User: The target is mouse fatty acid-binding protein 5, an intracellular lipid carrier, and the binder is an antibody Fv.

Target sequence: ASLKDLEGKWRLMESHGFEEYMKELGVGLALRKMAAMAKPDCIITCDGNNITVKTESTVKTTVFSCNLGEKFDETTADGRKTETVCTFQDGALVQHQQWDGKESTITRKLKDGKMIVECVMNNATCTRVYEKVQ

Starting design: VH: QVELVQSGAEVKKPGESLKISCKGSGYNLSLFVNGWVRQAPGKGLEWMGIIIAELDEQRYSPSFQGQVTISADKSISTAYLQWSSLKASDTAMYYCATLDPVIDAFDYWGQGTLVTVSS VL: DIALTQPASVSGSPGQSITISCTGTSSDIGYGDRFSWYQQHPGKAPKLMIYDYSKRASGVSNRFSGSKSGNTASLTISGLQAEDEADYYCSSTNIYDDIVVFGGGTKLTVL

Computed backbone of the complex, before any changes:
Amino acid sequence: ASLKDLEGKWRLMESHGFEEYMKELGVGLALRKMAAMAKPDCIITCDGNNITVKTESTVKTTVFSCNLGEKFDETTADGRKTETVCTFQDGALVQHQQWDGKESTITRKLKDGKMIVECVMNNATCTRVYEKVQ
Amino acid sequence: QVELVQSGAEVKKPGESLKISCKGSGYNLSLFVNGWVRQAPGKGLEWMGIIIAELDEQRYSPSFQGQVTISADKSISTAYLQWSSLKASDTAMYYCATLDPVIDAFDYWGQGTLVTVSS
Amino acid sequence: DIALTQPASVSGSPGQSITISCTGTSSDIGYGDRFSWYQQHPGKAPKLMIYDYSKRASGVSNRFSGSKSGNTASLTISGLQAEDEADYYCSSTNIYDDIVVFGGGTKLTVL
């Protein structure tokens, strides 16, 4: 799989462990419950090494753009201000976030025509499954 | 401008029921999250619980679980605190406050409702 | 369960700086928790001053600042003024059970 294979508009279909992951991030009860009910769309565009990831939901819309391998400042949906680097490794887009001595990794990869997103913070692991929007 | 307006003071006898209200205006109603805080005369603040009105989902303090009912009507931006049977120890000032889900803190407060329970 | 301990009172003179402490009873719970400070004048509702340990709420003077060290959070008021005389409450939300607690409150007297 290549980075270009992740390009497109994706809709969330399944989510496992998201509330546990958000608790590990320090997200409060109200926002966790609201975010867990959301069915966001994720829009990925690629131009060479430049990627843009836009996440749209009724709760919040976020966007970031970056060049692979280059550190950038990100404001996350839950309000963290992170130093983030994205790389493409082993067929996966890897987003590594660091803030306040903490870290989290979000991995996006293609499997059986679906985008599998894994979010990891300490011992919490979340899997979210997106399908391509026609 | 955000405002929370609570129902008026109440004087009750032990064993009576009571429902007090908190009506909000001037903010984004799609994220209406409301909390209740008790302050007994001369005492500190005690969190009673919150409600996420969009989801009709409550979280209670262990000290108040089963003692009160928190409810809301999101269509009129109103939260409620209810007792089925008041006790003298329920005499207190009751504040409602909005919880901002992102900052996770009570950013706007009502004026308070004084409840006096005496025989 | 976390309990938050505050001094019952602190005092200072106009123009000075004072610090109000708030200490948790469990270091495992206090390090990841959400944390805020509230000001309450007599007969009035509380007002949010600081959230997330150190971030000022909208409209709050930069004379108010918050910090955290270990299991202790601190509210510092610089350039003390008469209108700062009030009760101050810390509050924490336990990340694991979502229970909110308030400290017992600190009465600030401006002499």

Where does the antibody sit?

Expert: Mainly on a helical region, where target L29, A30, L31, M34 and M37 offer nonpolar surface beside the positively charged R32 and K33. The heavy chain covers most of this patch, while the light chain reaches target K23, G26, L29 and R32. Numbering is sequential along each chain. All structures and binding outcomes here are computed from modelled interfaces, not measured.

User: The first trial is heavy-chain I50->V + I52->S + D104->H. I52 rests against target A30, K33 and M34, while the other two graze target L29 and G28. Does this raise, lower or preserve binding?

Expert: It lowers predicted binding sharply, and the starting design stays. No reliable pose emerges, so lost nonpolar packing at heavy-chain 52 is only a possible cause.

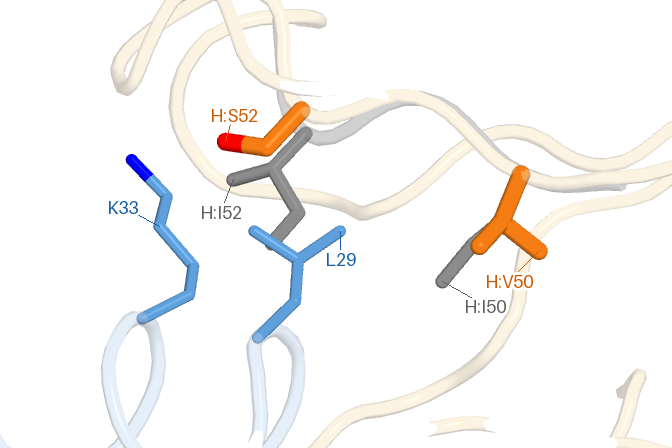
Heavy-chain I52->S + I50->V, old binder overlaid on the new pose, with old side chains gray, new ones orange and target L29 and K33 blue. Here and below, any dashes link polar atoms that lie close in one sampled model; only those that persist from model to model count as bonds in the text.

User: Heavy-chain L99 grazes target A30, and light-chain I95 lies against target G26. Describe the effect of heavy-chain L99->I + light-chain I95->A.

Expert: Decline, as predicted. The new isoleucine has no steady contact, and the alanine only brushes target K23. Packing on target K33 and M34 also thins, which may contribute.

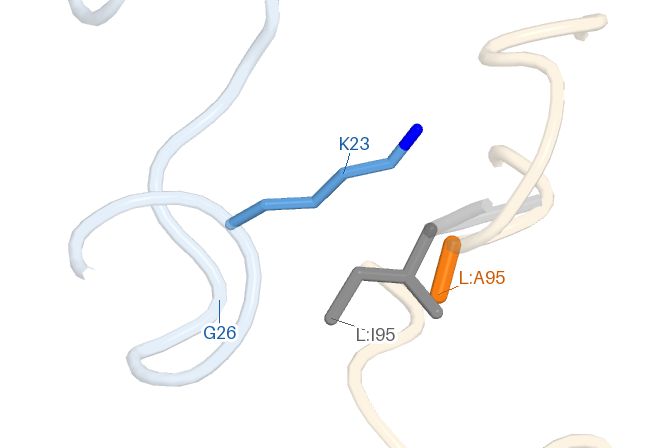
Light-chain I95->A with target K23 and G26.

User: Heavy-chain L55 touches target K33 and M37. Heavy-chain E57 and light-chain D98 form salt bridges with target K33 and R32, respectively. With heavy-chain L55->E + E57->D + light-chain D98->R, is binding tightened or loosened?

Expert: Greatly loosened, by the look of the prediction. The pose is too uncertain to read, though arginine near target R32 could turn attraction into repulsion.

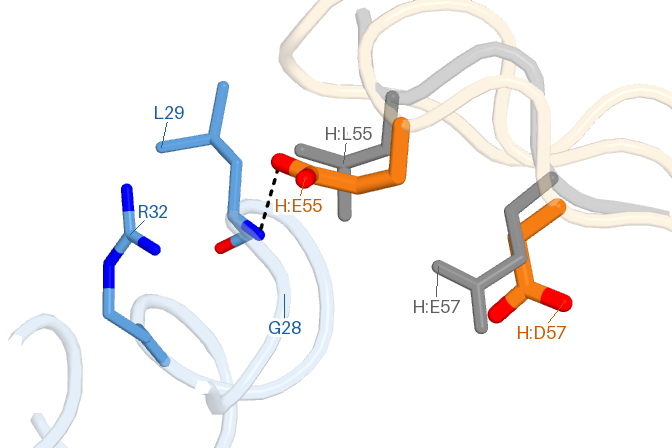
Heavy-chain L55->E + E57->D, overlaid, with target G28, L29 and R32.

User: Consider heavy-chain V102->F + light-chain T93->E + I95->V. The original valine grazes target L31 and D78, the threonine has no steady contact, and the isoleucine meets target G26. What happens to binding?

Expert: It is predicted to rise, making this the best design so far. Heavy-chain F102 packs against target L31, M34, V59 and K60. Light-chain E93 hydrogen-bonds to the target L29 backbone, while light-chain V95 stays on target G26 and adds a backbone hydrogen bond to R32. Broader packing and new bonds may both help, but their contributions cannot be separated.

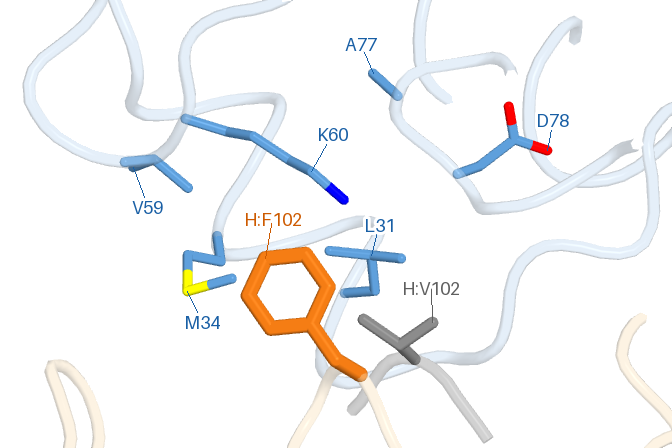
Heavy-chain V102->F with target L31, M34, V59 and K60.

User: Building on that, heavy-chain I52 touches target L29 and K33, and heavy-chain P101 touches target A30, L31 and M34. What word describes I52->W + P101->W?

Expert: Decline, and a large predicted one. Both tryptophans find contacts, including target A30, but heavy-chain L31 loses target M34 and M37. The bulky rings probably disturb their neighbours' fit.

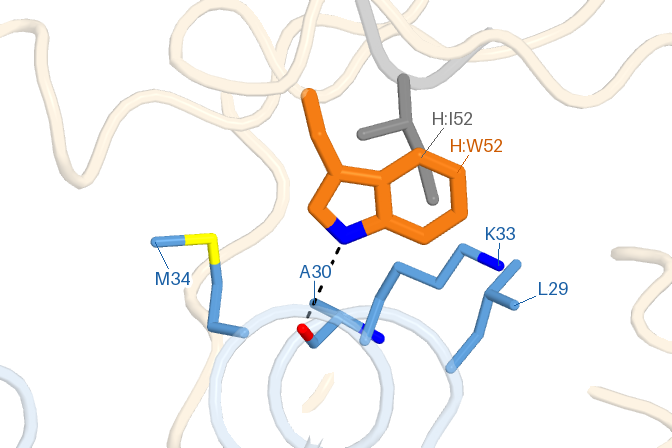
Heavy-chain I52->W with target L29, A30, K33 and M34.

User: Heavy-chain R59 lies on target L29, near the like charge of target K33. Does R59->E tighten or loosen binding?

Expert: It probably loosens it, in the model. Glutamate keeps the target L29 contact and removes the repulsion, but light-chain Y96 loses its hydrogen bond to target K23. Such indirect losses might outweigh the better charge match.

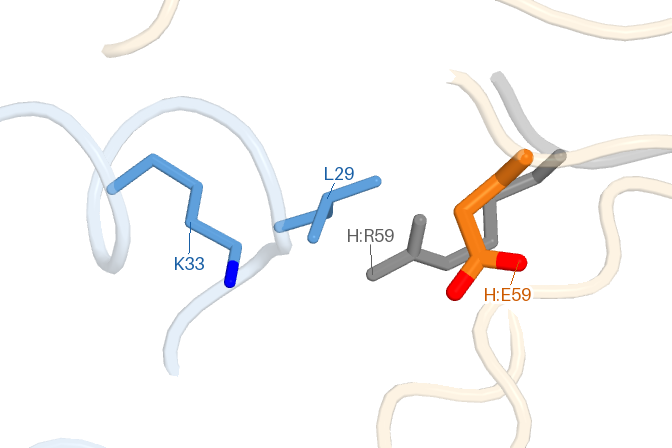
Heavy-chain R59->E with target L29 and K33.

User: Consider heavy-chain E57->Q, where the glutamate packs and pairs with target K33. Does it raise, lower or preserve binding?

Expert: It roughly preserves predicted binding and is not carried forward. Glutamine hydrogen-bonds to target K33, apparently standing in for the salt bridge.

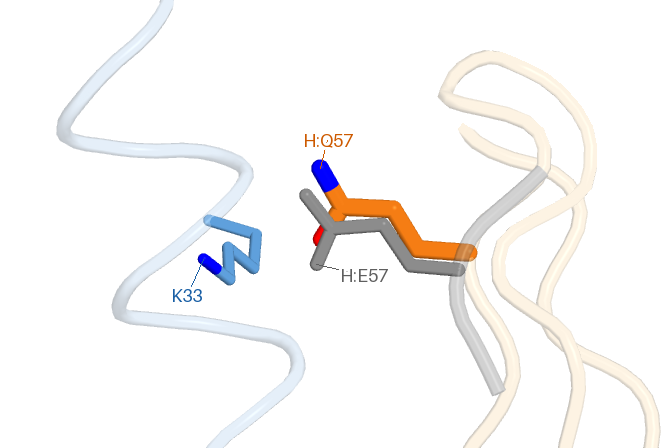
Heavy-chain E57->Q with target K33.

User: Next is heavy-chain I50->M + P101->L + light-chain D98->Y. The isoleucine brushes target L29, the proline covers target A30, L31 and M34, and the aspartate contacts target L29 and R32. In a word?

Expert: Decline, predicted to be steep. The methionine grazes target A30, the leucine misses target M34, and the tyrosine keeps target L29 without the R32 salt bridge. The pose shifts, suggesting the combination fits poorly.

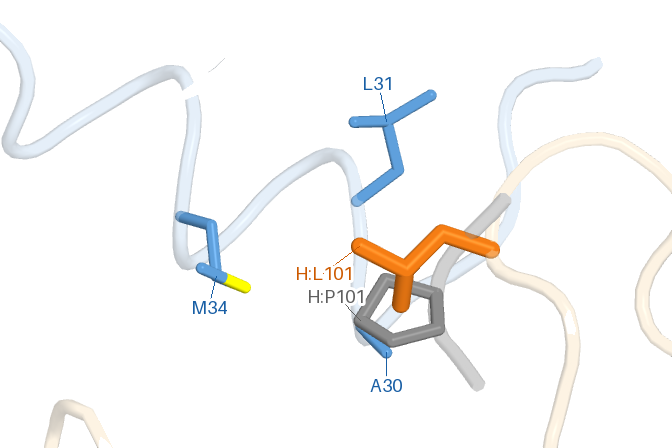
Heavy-chain P101->L with target A30, L31 and M34.

User: Heavy-chain S30 skims target M34, and heavy-chain L31 rests on target M34 and M37. With S30->A + L31->N, is binding tightened or loosened?

Expert: Loosened, as modelled. The alanine has no steady contact, and the asparagine keeps only target M34. A polar amide likely suits these methionines less than leucine does.

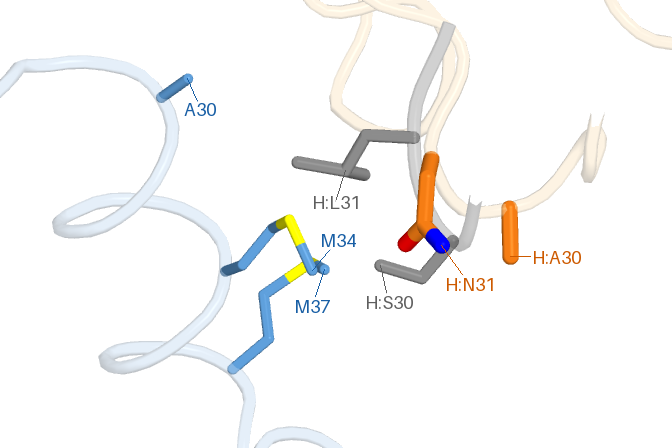
Heavy-chain L31->N + S30->A with target A30, M34 and M37.

User: How would you sum up heavy-chain E57->D alone, which shortens the acid paired with target K33?

Expert: No real predicted change, so the best design so far stays. Aspartate loses the packing but retains the salt bridge, which seems sufficient. It is therefore unlikely to explain the third trial by itself.

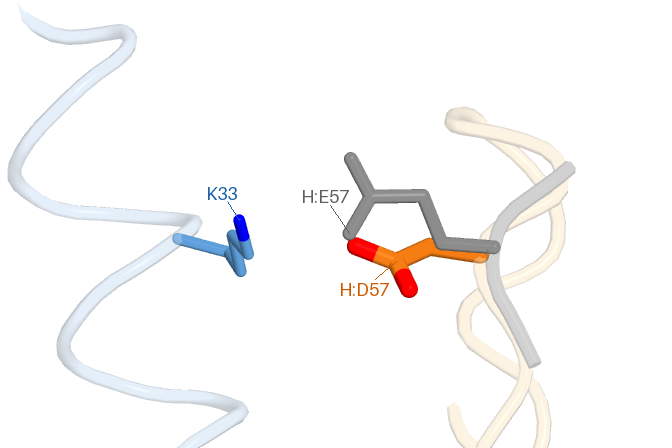
Heavy-chain E57->D with target K33.

User: Heavy-chain P101 still covers target A30, L31 and M34, and light-chain D98 meets target L29 and R32. Does heavy-chain P101->L + light-chain D98->F tighten or loosen binding?

Expert: Seemingly neither, in the prediction, and the pair is not kept. Leucine holds target A30 and L31, and phenylalanine holds target L29. New packing by heavy-chain I52 and E54 on target M34 may offset the losses, including the salt bridge.

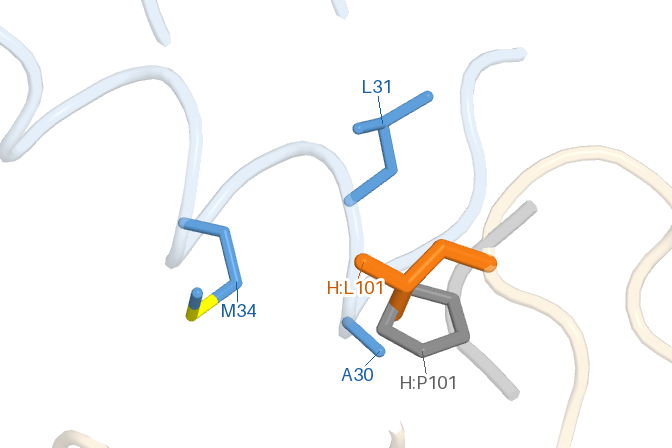
Heavy-chain P101->L beside target A30, L31 and M34.

User: Consider heavy-chain S30->A + light-chain Y31->S, whose original residues graze target M34 and K102, respectively. Does binding rise, fall or hold?

Expert: It is predicted to hold, and neither is adopted. The alanine skims target M34 and V59, and the new serine makes a backbone hydrogen bond with target K102. Alanine's apparent tolerance points to heavy-chain L31->N as the likelier cause of the earlier pair's decline.

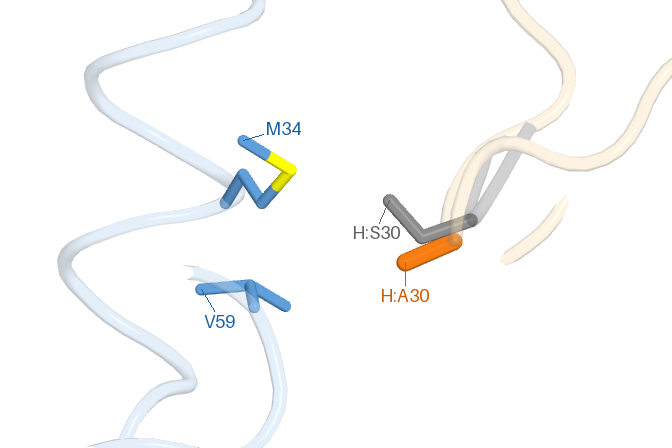
Heavy-chain S30->A with target M34 and V59.

User: In heavy-chain S30->F + L55->S, the original serine skims target M34 and the leucine lies against target K33 and M37. One word?

Expert: Decline, by prediction. The phenylalanine merely brushes target T58, and the new serine scarcely reaches target M37. Losing leucine's nonpolar reach is a plausible cause, though it is not isolated.

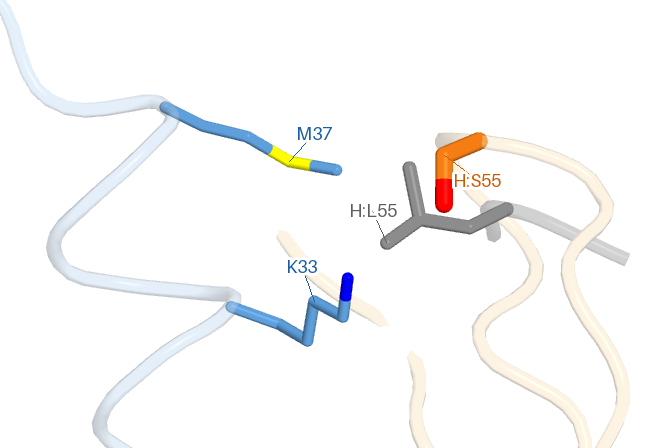
Heavy-chain L55->S with target K33 and M37.

User: Light-chain G32 lightly touches target G26. With G32->L, is binding tightened or loosened?

Expert: Slightly tightened, according to the model, so this becomes the best design so far. The leucine has no steady target contact, and the contacts do not explain the gain.

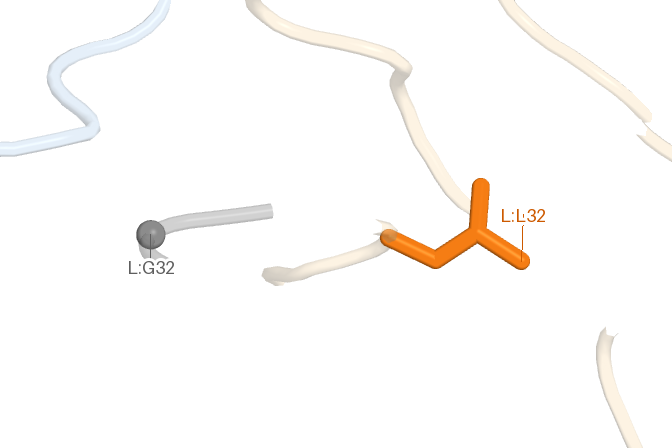
Light-chain G32->L, overlaid, with no target residue close enough to draw.

User: Consider light-chain Y96->R, where the tyrosine's backbone hydrogen-bonds to target K23. Does it raise, lower or preserve binding?

Expert: It preserves predicted binding, and tyrosine stays. Arginine makes the same bond, as might be expected when a contact uses the backbone.

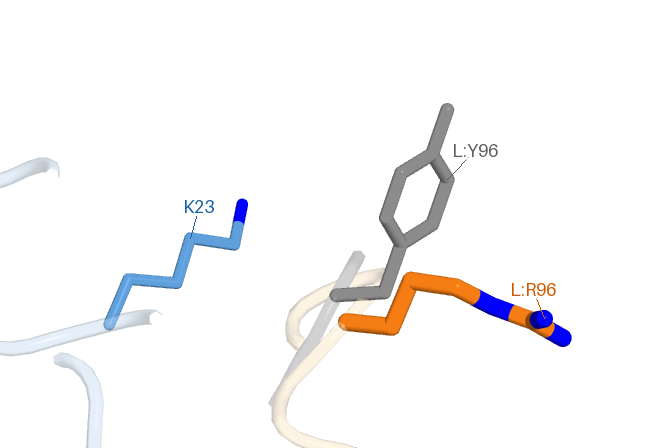
Light-chain Y96->R with target K23.

User: Heavy-chain E57 pairs with target K33, and heavy-chain D104 grazes target G28. Describe E57->I + D104->Q.

Expert: Improvement, predicted to be slight, and both join the best design so far. Isoleucine packs against target K33 without a salt bridge. Glutamine hydrogen-bonds to the target G28 backbone and rests on target L31. Its longer reach may help, but either replacement could be responsible.

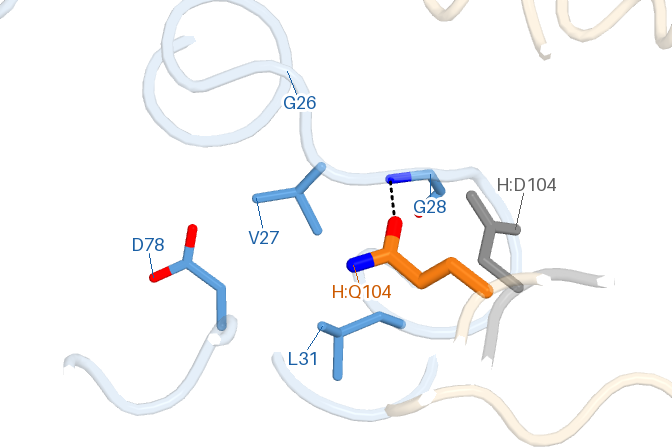
Heavy-chain D104->Q with target G28, L31 and D78.

User: Heavy-chain R59 now grazes target L29, and heavy-chain F102 covers target L31, M34 and K60. Light-chain R34 bonds to the backbones of target G26 and D78 and pairs with the latter's charge. Does heavy-chain R59->M + F102->D + light-chain R34->W tighten or loosen binding?

Expert: It loosens predicted binding, and the pose shifts. Methionine packs against target L29 and K33, aspartate pairs with target K60, and tryptophan contacts target G26 and G28. These probably fail to replace the phenylalanine's packing and the links to target D78.

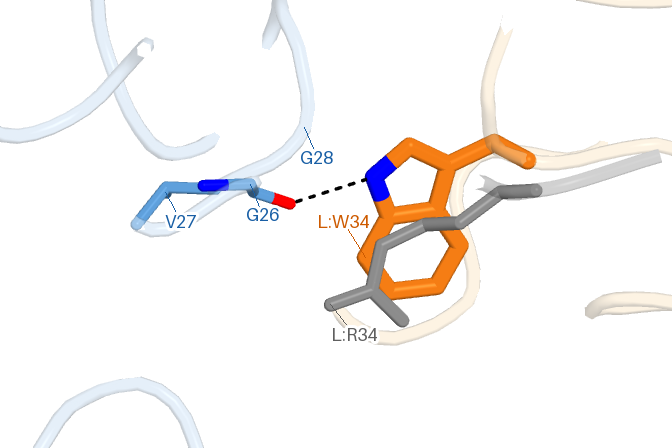
Light-chain R34->W, overlaid, with target G26, V27 and G28.

User: Consider heavy-chain L31->N + Q104->R + light-chain R34->K. The leucine touches target M34, the glutamine target G28 and L31, and the original arginine target G26 and D78. Does binding rise, fall or hold?

Expert: It is predicted to fall. The asparagine only grazes target M34, the new arginine contacts target G26 and G28, and the lysine finds no steady partner. Charge alone may not replace arginine's branched hydrogen-bonding group at light-chain 34, although the other replacements could also account for the drop.

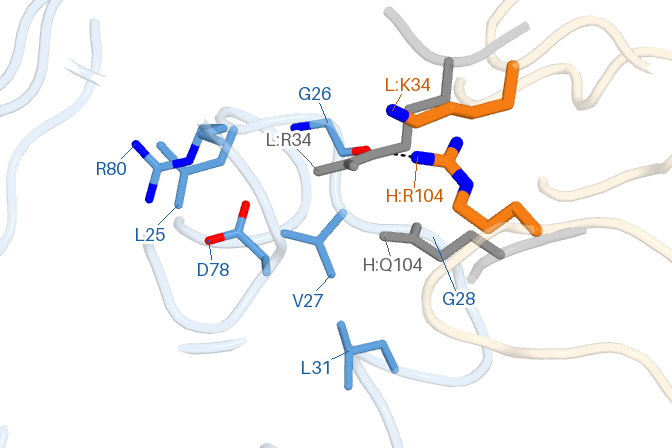
Heavy-chain Q104->R + light-chain R34->K with target G26, G28, L31 and D78.

User: Which design is best overall?

Expert: The one carrying heavy-chain E57->I + V102->F + D104->Q and light-chain G32->L + T93->E + I95->V. It is predicted to bind far better than the start, with a confidently modelled interface.

Final design: VH: QVELVQSGAEVKKPGESLKISCKGSGYNLSLFVNGWVRQAPGKGLEWMGIIIAELDIQRYSPSFQGQVTISADKSISTAYLQWSSLKASDTAMYYCATLDPFIQAFDYWGQGTLVTVSS VL: DIALTQPASVSGSPGQSITISCTGTSSDIGYLDRFSWYQQHPGKAPKLMIYDYSKRASGVSNRFSGSKSGNTASLTISGLQAEDEADYYCSSENVYDDIVVFGGGTKLTVL

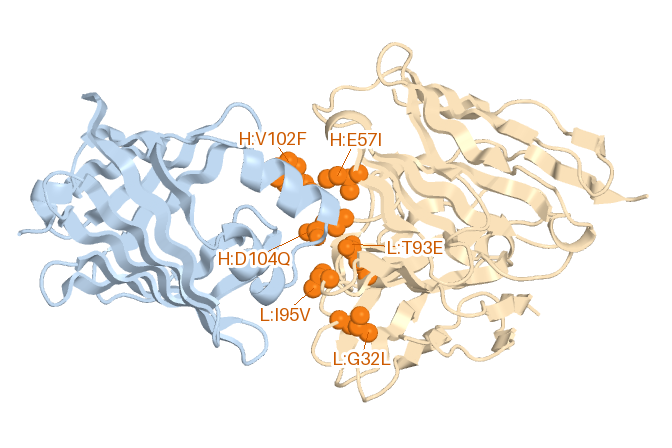
The final complex, target pale blue and binder pale orange, with side chains that differ from the start as orange spheres.

User: What does this target want from a binder?

Expert: The predictions favor nonpolar cover over target L29, A30, L31, M34 and M37. Heavy-chain L31, V33, I52, L55 and P101 supply modestly sized side chains, and the aromatic heavy-chain F102 extends the cover to target K60.

Around that patch, they favor polar groups that reach the target backbone: heavy-chain Q104 to target G28, light-chain E93 to target L29, and light-chain R34 to target G26 and D78. Light-chain D33 and D98 pair with target K102 and R32, though the latter bridge appears dispensable in one combination. Heavy-chain 57 accepts acidic, amide or nonpolar side chains that still meet target K33.

They disfavor combinations that put polar residues at heavy-chain 31, 52, 55 or 102, place tryptophans at both heavy-chain 52 and 101, or replace light-chain R34. Charge reversal at light-chain 98, and probably at heavy-chain 59, also looks unfavorable. Most of these lessons come from grouped replacements, so each position's share remains an inference.